Nanobody substitutions against a TIGR02449 family protein

The target was a TIGR02449 family protein from Enterococcaceae.

Target sequence: MSRYELTELLSAKKSLESTLRKIEQAVLSLEEKQKNGKNLKSQITLSKERIKALTLAVELINAEIKKVS

Starting nanobody (VHH), numbered sequentially rather than by an antibody scheme: EVQLVESGGGLVQPGRSLTLSCAASGFISITKVVGWYRQAPGKQRELVAAIALDDTKYADSVKGRFTISRDNAKNSIYLQMNSLRPEDTALYYCAIGGLNLKLDLREEDVDYWGQGTQVTVSS

This is the structural model for those sequences.
């Protein structure tokens, strides 16, 4: 049995997905600036690492949602 | 809602190359797994290649010959197919799935399919 209620899981998922969309837009903007000659490799790498971590968190939340659905 | 349109298919001789393109009508999140499937006549549809962020995965039958890539600015996904063989003959589909760090894009997890583009490799 999950330690969390469905409404809590759905709310957390929505919040993390919103954060993912924001970081994703930042990465796309940084990549465009890098095409124009700026050296932004470290910022892009750090942002992609954050995306991977948040994606993992959403996947874990999705697994918990399946347990209570 | 995203619509996918494949192009670049055709009839080619063995050993030649083709590049398939998949144009999306809207933004594809870089967290989504995108990939190419193919279906030969009388066979089940199979995953050929998948990409998410900077990670790629290929079917064993195409490793070293095919390369998947994406251009986020153009909302496009590509499949470079080199050293084509008759057994690569199939209808090739572009596909977008959900969030999946394993690049395990199962057919049941695909959210959007293209119409397909035919590739025929024959003498």
């Amino acid at each position: 049995m999950s330690r969390y209620e469905l409404t809590e899981l759905l709310s957390a998922k929505k919040s993390l997905e919103s954060t993912l969309r924001k970081i994703e837009q930042a990465v796309l903007s940084l990549e465009e600036k890098q095409k124009n000659g700026k050296n932004l490799k470290s910022q892009i790498t750090l942002s992609k690492e954050r995306i991977k971590a948040l994606t993992l968190a959403v996947e874990l939340i999705n697994a918990e949602i399946k347990k209570v659905s | 809602e995203v619509q996918l349109v494949e192009s670049g298919g055709g009839l080619v001789q063995p050993g030649r190359s083709l590049t398939l393109s998949c144009a999306a009508s809207g933004f594809i999140s870089i967290t989504k797994v995108v990939g190419w499937y193919r279906q030969a006549p009388g066979k089940q549809r199979e995953l050929v290649a998948a990409i998410a962020l900077d990670d790629t995965k290929y079917a064993d039958s195409v490793k070293g010959r095919f390369t998947i890539s994406r251009d986020n600015a153009k909302n496009s996904i590509y499949l470079q197919m080199n050293s084509l063989r008759p057994e690569d003959t199939a209808l090739y589909y572009c596909a977008i799935g959900g969030l999946n760090l394993k690049l395990d894009l199962r057919e049941e997890d695909v959210d959007y399919w293209g119409q397909g583009t035919q590739v025929t490799v024959s003498s």

The structures and binding effects here are model predictions, so experiments might show something different.

1. With Leu53→His in the binder's CDR2, predicted binding came out weaker than for the running best, at this point the starting design. Leu53 had rested against target Ile51 and Lys52, whereas the variant could not be placed with confidence. A polar imidazole was probably a poor match for the isoleucine and the hydrocarbon stem of the lysine. Leu53 stayed.

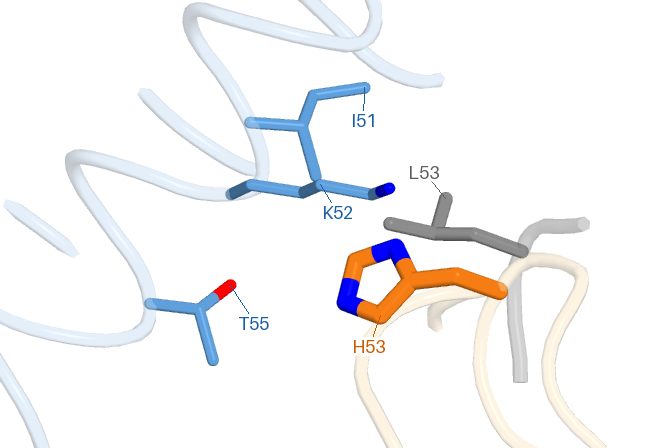
Leu53→His beside target Ile51, Lys52 and Thr55, with the old side chain gray, the new one orange and target residues blue. Each close-up shows one of several predicted models, with close polar atoms joined by dashes; some don't hold up in repeat predictions, and the text doesn't count them.

2. As a result of Ser29→Ile in CDR1, predicted affinity decreased. The serine had made a hydrogen bond to target Glu24, which an isoleucine side chain cannot do. No reliable pose emerged, but putting hydrocarbon in place of a hydroxyl next to a carboxylate was a plausible cause. The substitution was dropped.

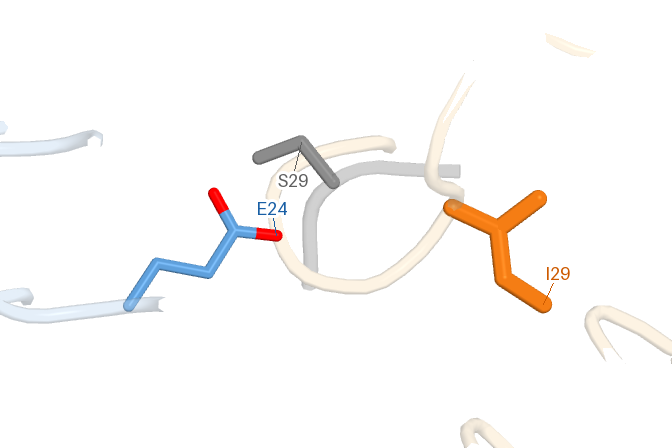
Ser29→Ile near target Glu24, with the variant laid onto the earlier design's pose.

3. In comparison to the running best, the binder carrying Leu53→Phe in CDR2 showed a loss of predicted affinity. Its binding mode was uncertain, and it was set aside. Phenylalanine is hydrophobic too, so the patch at target Ile51 and Lys52 seemed to need leucine's size or shape as well as its nonpolar character.

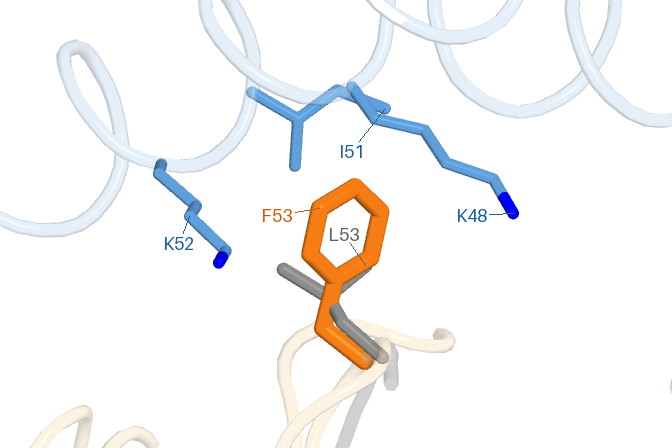
Leu53→Phe with target Lys48, Ile51 and Lys52.

4. With Ile30→Arg installed in CDR1, the nanobody was predicted to be an inferior binder. Ile30 had packed against target Glu24 and Val27 while its backbone hydrogen-bonded to Glu24. Arginine might look attractive near a glutamate, but this side chain's job appeared to be nonpolar packing. The variant had no dependable pose and was discarded.

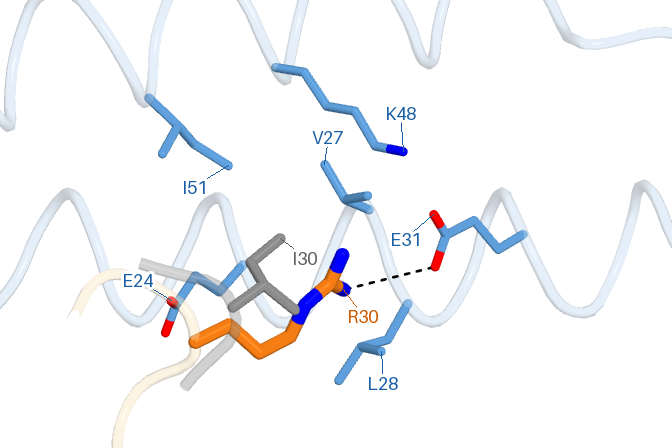
Ile30→Arg among target Glu24, Val27, Leu28, Glu31, Lys48 and Ile51.

5. With Thr31→Ser in CDR1 and Asp104→Gly in CDR3, modelled binding came out weaker than for the running best. Thr31 had only grazed target Leu20, Ile51 and Thr55, and Asp104 had no lasting contact with the target. With the variant's placement also unresolved, the contacts did not explain the loss. Neither substitution was kept.

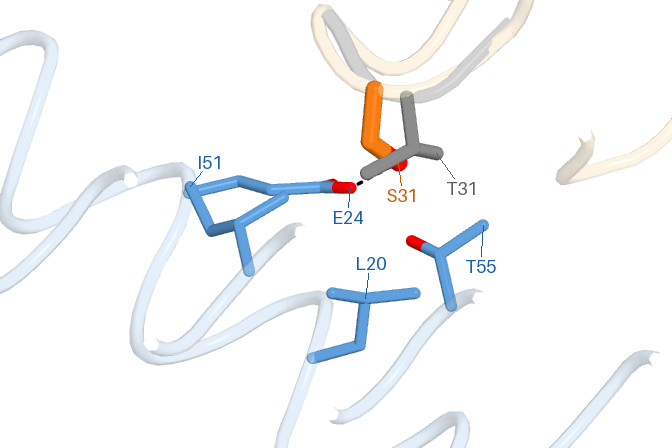
Thr31→Ser with target Leu20, Glu24, Ile51 and Thr55.

6. As a result of Ser29→Arg in CDR1, computed affinity increased, and this became the running best. In place of serine's hydrogen bond, arginine formed salt bridges with target Glu17 and Glu24. It also lay against target Arg21, where the neighbouring acids apparently outweighed any repulsion between like charges.

Nearby, binder Ile30 gained packing against target Leu28, as did binder Thr31 against Glu24 and binder Asp54 against Lys48. Target Glu24 meanwhile lost its contact with binder Phe27 and its hydrogen bond to the Ile30 backbone.

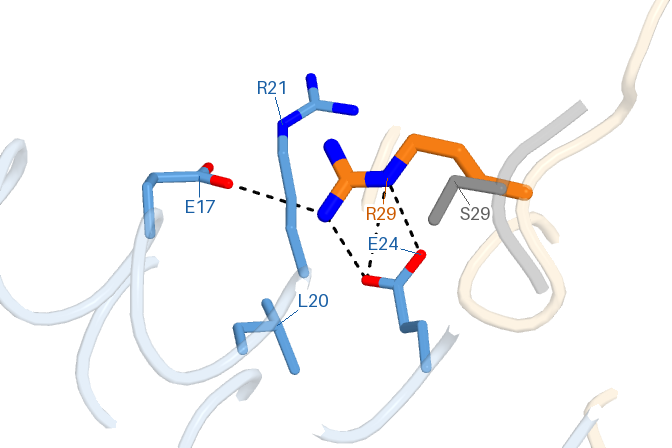
Ser29→Arg with target Glu17, Leu20, Arg21 and Glu24.

7. Compared with the running best, the binder carrying Leu101→Tyr in CDR3 showed a loss of predicted affinity. Leucine had touched both Lys52 and Thr55 on the target, while tyrosine kept only Thr55. The larger, flatter side chain probably fitted this stretch of helix less well, and Leu101 was retained.

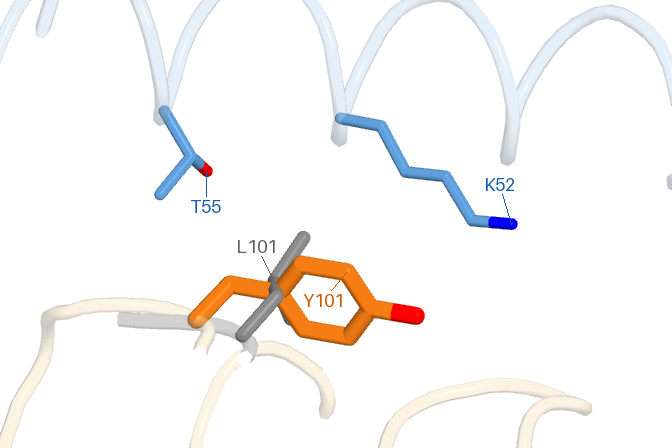
Leu101→Tyr beside target Lys52 and Thr55.

8. With Arg29→Ser in CDR1 and Asp54→Ser in CDR2 installed, the nanobody was predicted to be a far inferior binder. The pair removed the charges behind Arg29's salt bridges to target Glu17 and Glu24 and Asp54's to target Lys48, and no trustworthy pose remained. Ser29 was already the poorer option in trial 6, and losing Asp54 may have compounded that. Both substitutions were dropped.

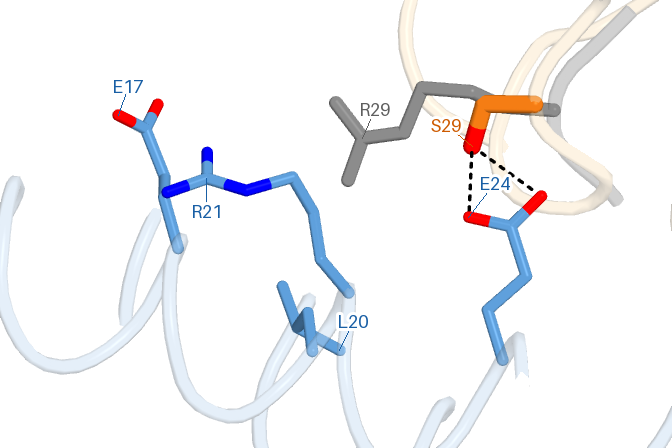
Arg29→Ser with target Glu17, Leu20, Arg21 and Glu24.

9. With Arg29→Leu in CDR1 and Leu53→Ile in CDR2, predicted binding came out far weaker than for the running best. Leucine could not replace the arginine's salt bridges, and isoleucine, branching closer to the backbone, may have disturbed the fit against target Ile51 and Lys52. The pose was uncertain and the two effects were inseparable. The running best stood.

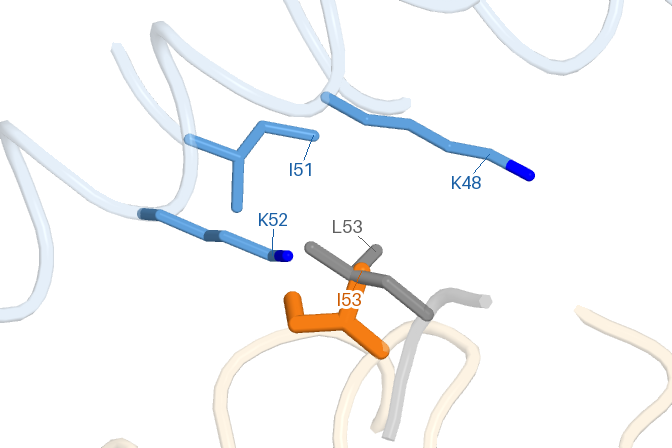
Leu53→Ile with target Lys48, Ile51 and Lys52.

10. As a result of Arg29→Asp in CDR1 and Leu53→Tyr in CDR2, computed affinity decreased sharply, and neither was kept. The complex could not be modelled reliably. Aspartate would be expected to repel the target glutamates that arginine had paired with, while tyrosine brought a ring to a position where histidine and phenylalanine had each fared poorly.

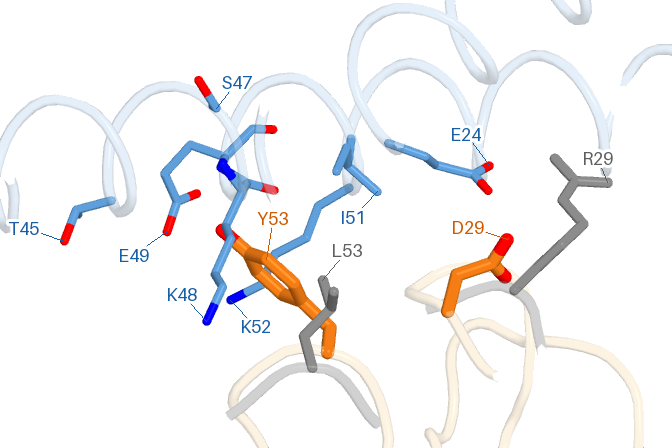
Arg29→Asp and Leu53→Tyr laid onto the earlier design's pose, with target residues including Glu24, Lys48, Ile51 and Lys52.

11. In comparison to the running best, the binder carrying Thr31→His in CDR1 and Leu101→Ser in CDR3 showed a large loss of predicted affinity. Thr31 had sat against target Leu20 and Glu24, hydrogen-bonding to the latter, and Leu101 had covered target Lys52 and Thr55. Histidine may have crowded the first site and serine underfilled the second, though there was no firm pose to check. The pair was discarded.

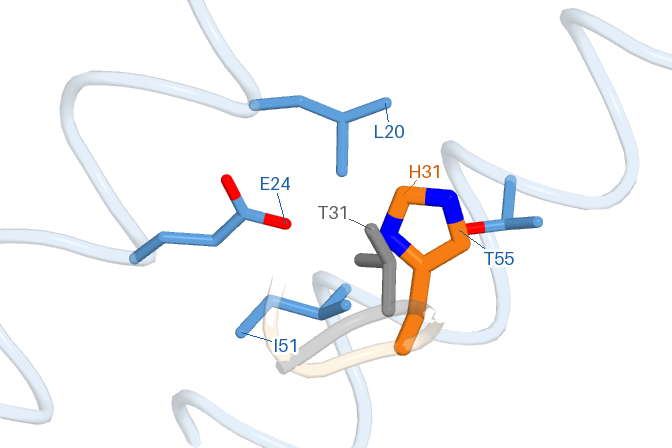
Thr31→His with target Leu20, Glu24, Ile51 and Thr55.

12. With Ile30→Leu in CDR1 and Lys57→Asn in CDR2 installed, the nanobody was predicted to be a superior binder, and both were carried forward. Leu30 kept the packing against target Glu24, Val27 and Ile51, gave up Leu28, and restored the backbone hydrogen bond to Glu24. Binder Phe27 and Arg29 gained packing against that glutamate as Thr31 lost it.

Binder position 57 had no persistent target contact before or after. A better-seated CDR1 was one reasonable reading, but removing a positive charge from a loop facing target lysines could also have helped, and neither substitution was tested alone.

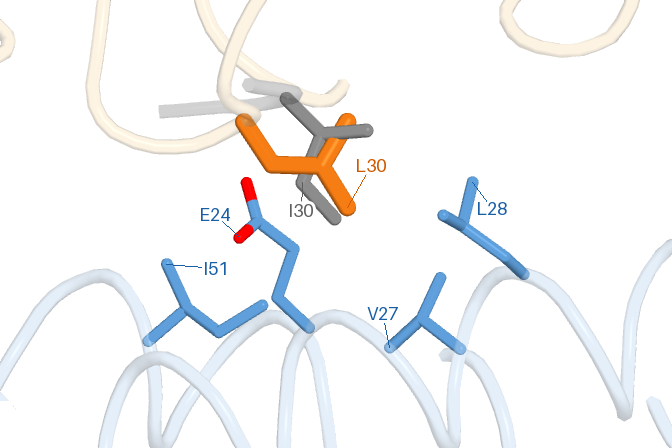
Ile30→Leu with target Glu24, Val27, Leu28 and Ile51.

13. With Thr31→Ile in CDR1 and Asp55→Glu in CDR2, modelled binding came out weaker than for the running best. Ile31 still touched target Leu20, and Glu55 preserved the salt bridge to target Lys52. Elsewhere, binder Leu99 picked up target Glu59, but binder Phe27 and Leu30 lost their packing against target Glu24 and Ile51, respectively. The larger side chains may have nudged CDR1 out of position. Neither was retained.

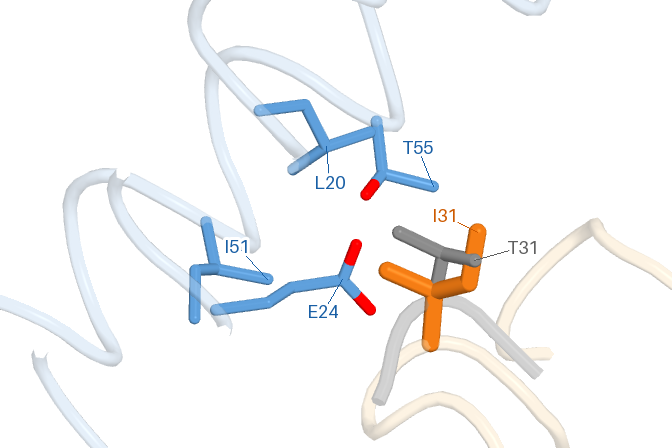
Thr31→Ile with target Leu20, Glu24, Ile51 and Thr55.

14. As a result of Leu53→Arg in CDR2, predicted affinity fell steeply. Leucine had nestled among target Lys48, Ile51 and Lys52, so arginine likely both spoiled the nonpolar fit and brought positive charge between two lysines. The variant gave no convincing pose, and leucine stayed.

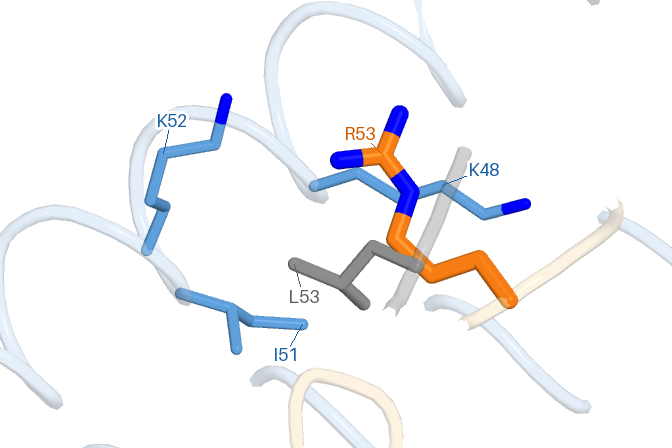
Leu53→Arg with target Lys48, Ile51 and Lys52.

15. Compared with the running best, the binder carrying Asn100→Ala in CDR3 showed a gain in predicted affinity and took its place. Asparagine had leaned on target Glu59, whereas alanine merely brushed target Lys52. Its neighbours gained contacts, however, with binder Leu99 reaching target Glu59 and binder Leu101 reaching target Leu56. Trimming the middle residue probably let the flanking leucines settle onto the helix.

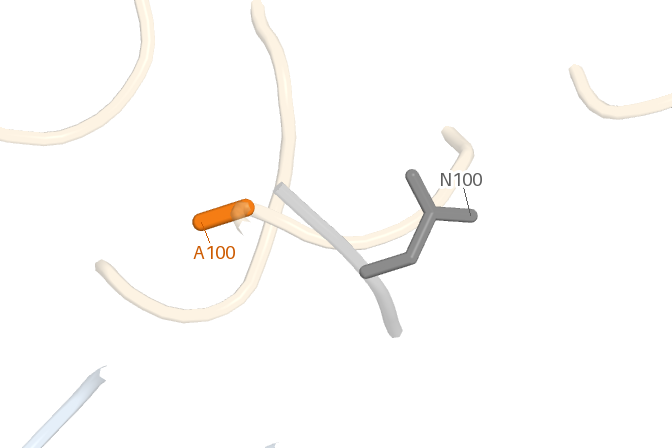
Asn100→Ala, with the old binder laid onto the new pose and no target residue close enough to draw.

16. With Phe27→Arg in CDR1 and Asp54→Pro in CDR2 installed, the nanobody was predicted to be a far inferior binder. The phenyl ring had packed against target Glu24 and Leu28, which arginine hardly reached. Proline still touched target Lys48 but could not form aspartate's salt bridge. Either loss could have contributed, and both substitutions were dropped.

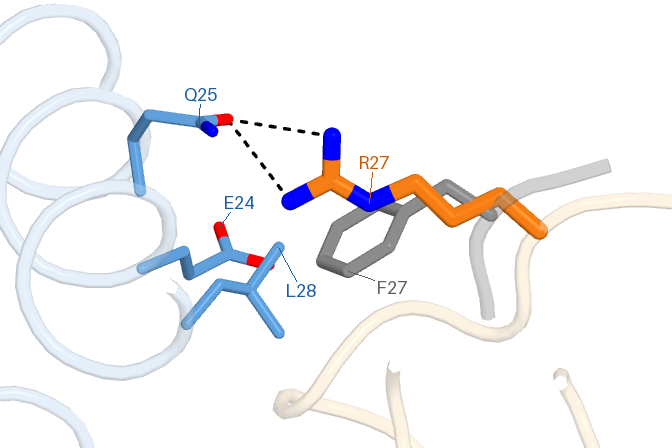
Phe27→Arg with target Glu24, Gln25 and Leu28.

17. With Arg29→Trp in CDR1 and Asp54→Glu in CDR2, computed binding came out far weaker than for the running best, which was retained. Tryptophan lacked the charge for Arg29's salt bridge to target Glu24. Glutamate kept Asp54's charge, though its extra length may have suited target Lys48 less well. With two changes and an uncertain pose, the loss could not be assigned to either.

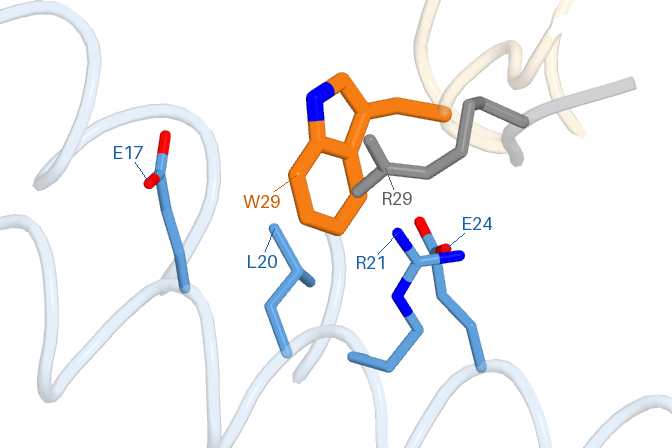
Arg29→Trp with target Glu17, Leu20, Arg21 and Glu24.

The best design overall came from trial 15. It carried Ser29→Arg, Ile30→Leu, Lys57→Asn and Asn100→Ala, had a confidently modelled interface, and was predicted to bind far better than the starting nanobody.

Final sequence: EVQLVESGGGLVQPGRSLTLSCAASGFIRLTKVVGWYRQAPGKQRELVAAIALDDTNYADSVKGRFTISRDNAKNSIYLQMNSLRPEDTALYYCAIGGLALKLDLREEDVDYWGQGTQVTVSS

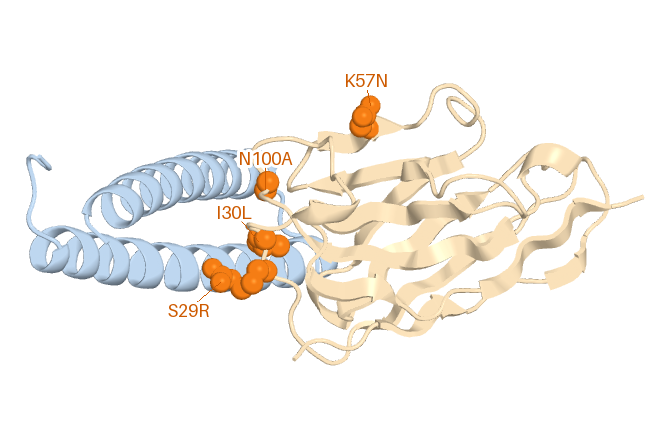
The whole final complex, with the target pale blue, the binder pale orange and side chains that differ from the start as orange spheres.

Against this helical surface, the predictions favored nonpolar packing flanked by complementary charges. In the binder's CDR1, that meant arginine at 29 to pair with target Glu24, and an aliphatic residue at 30, leucine in the best design, against target Val27 and Ile51. Binder Phe27 covered target Glu24 and Leu28, and the compact Thr31 met target Leu20.

In CDR2, the predictions favored leucine at 53 against target Ile51 and the adjacent lysines, followed by Asp54 and Asp55 pairing with target Lys48 and Lys52. In CDR3, they favored a small alanine at 100 between Leu99 and Leu101, which together covered target Lys52, Thr55, Leu56 and Glu59. The framework contacts were never varied: binder Asp71 formed a salt bridge with target Lys35, and binder Asn72 touched target Leu28 and hydrogen-bonded to Glu31.

The clearest things to avoid in the binder, judging by single substitutions, were rings or positive charge at 53, isoleucine at 29, arginine at 30 and tyrosine at 101. Replacements at 27, 31, 54 and 55 were tried only in pairs, all predicted to bind worse, so the case for keeping each of those residues was less direct.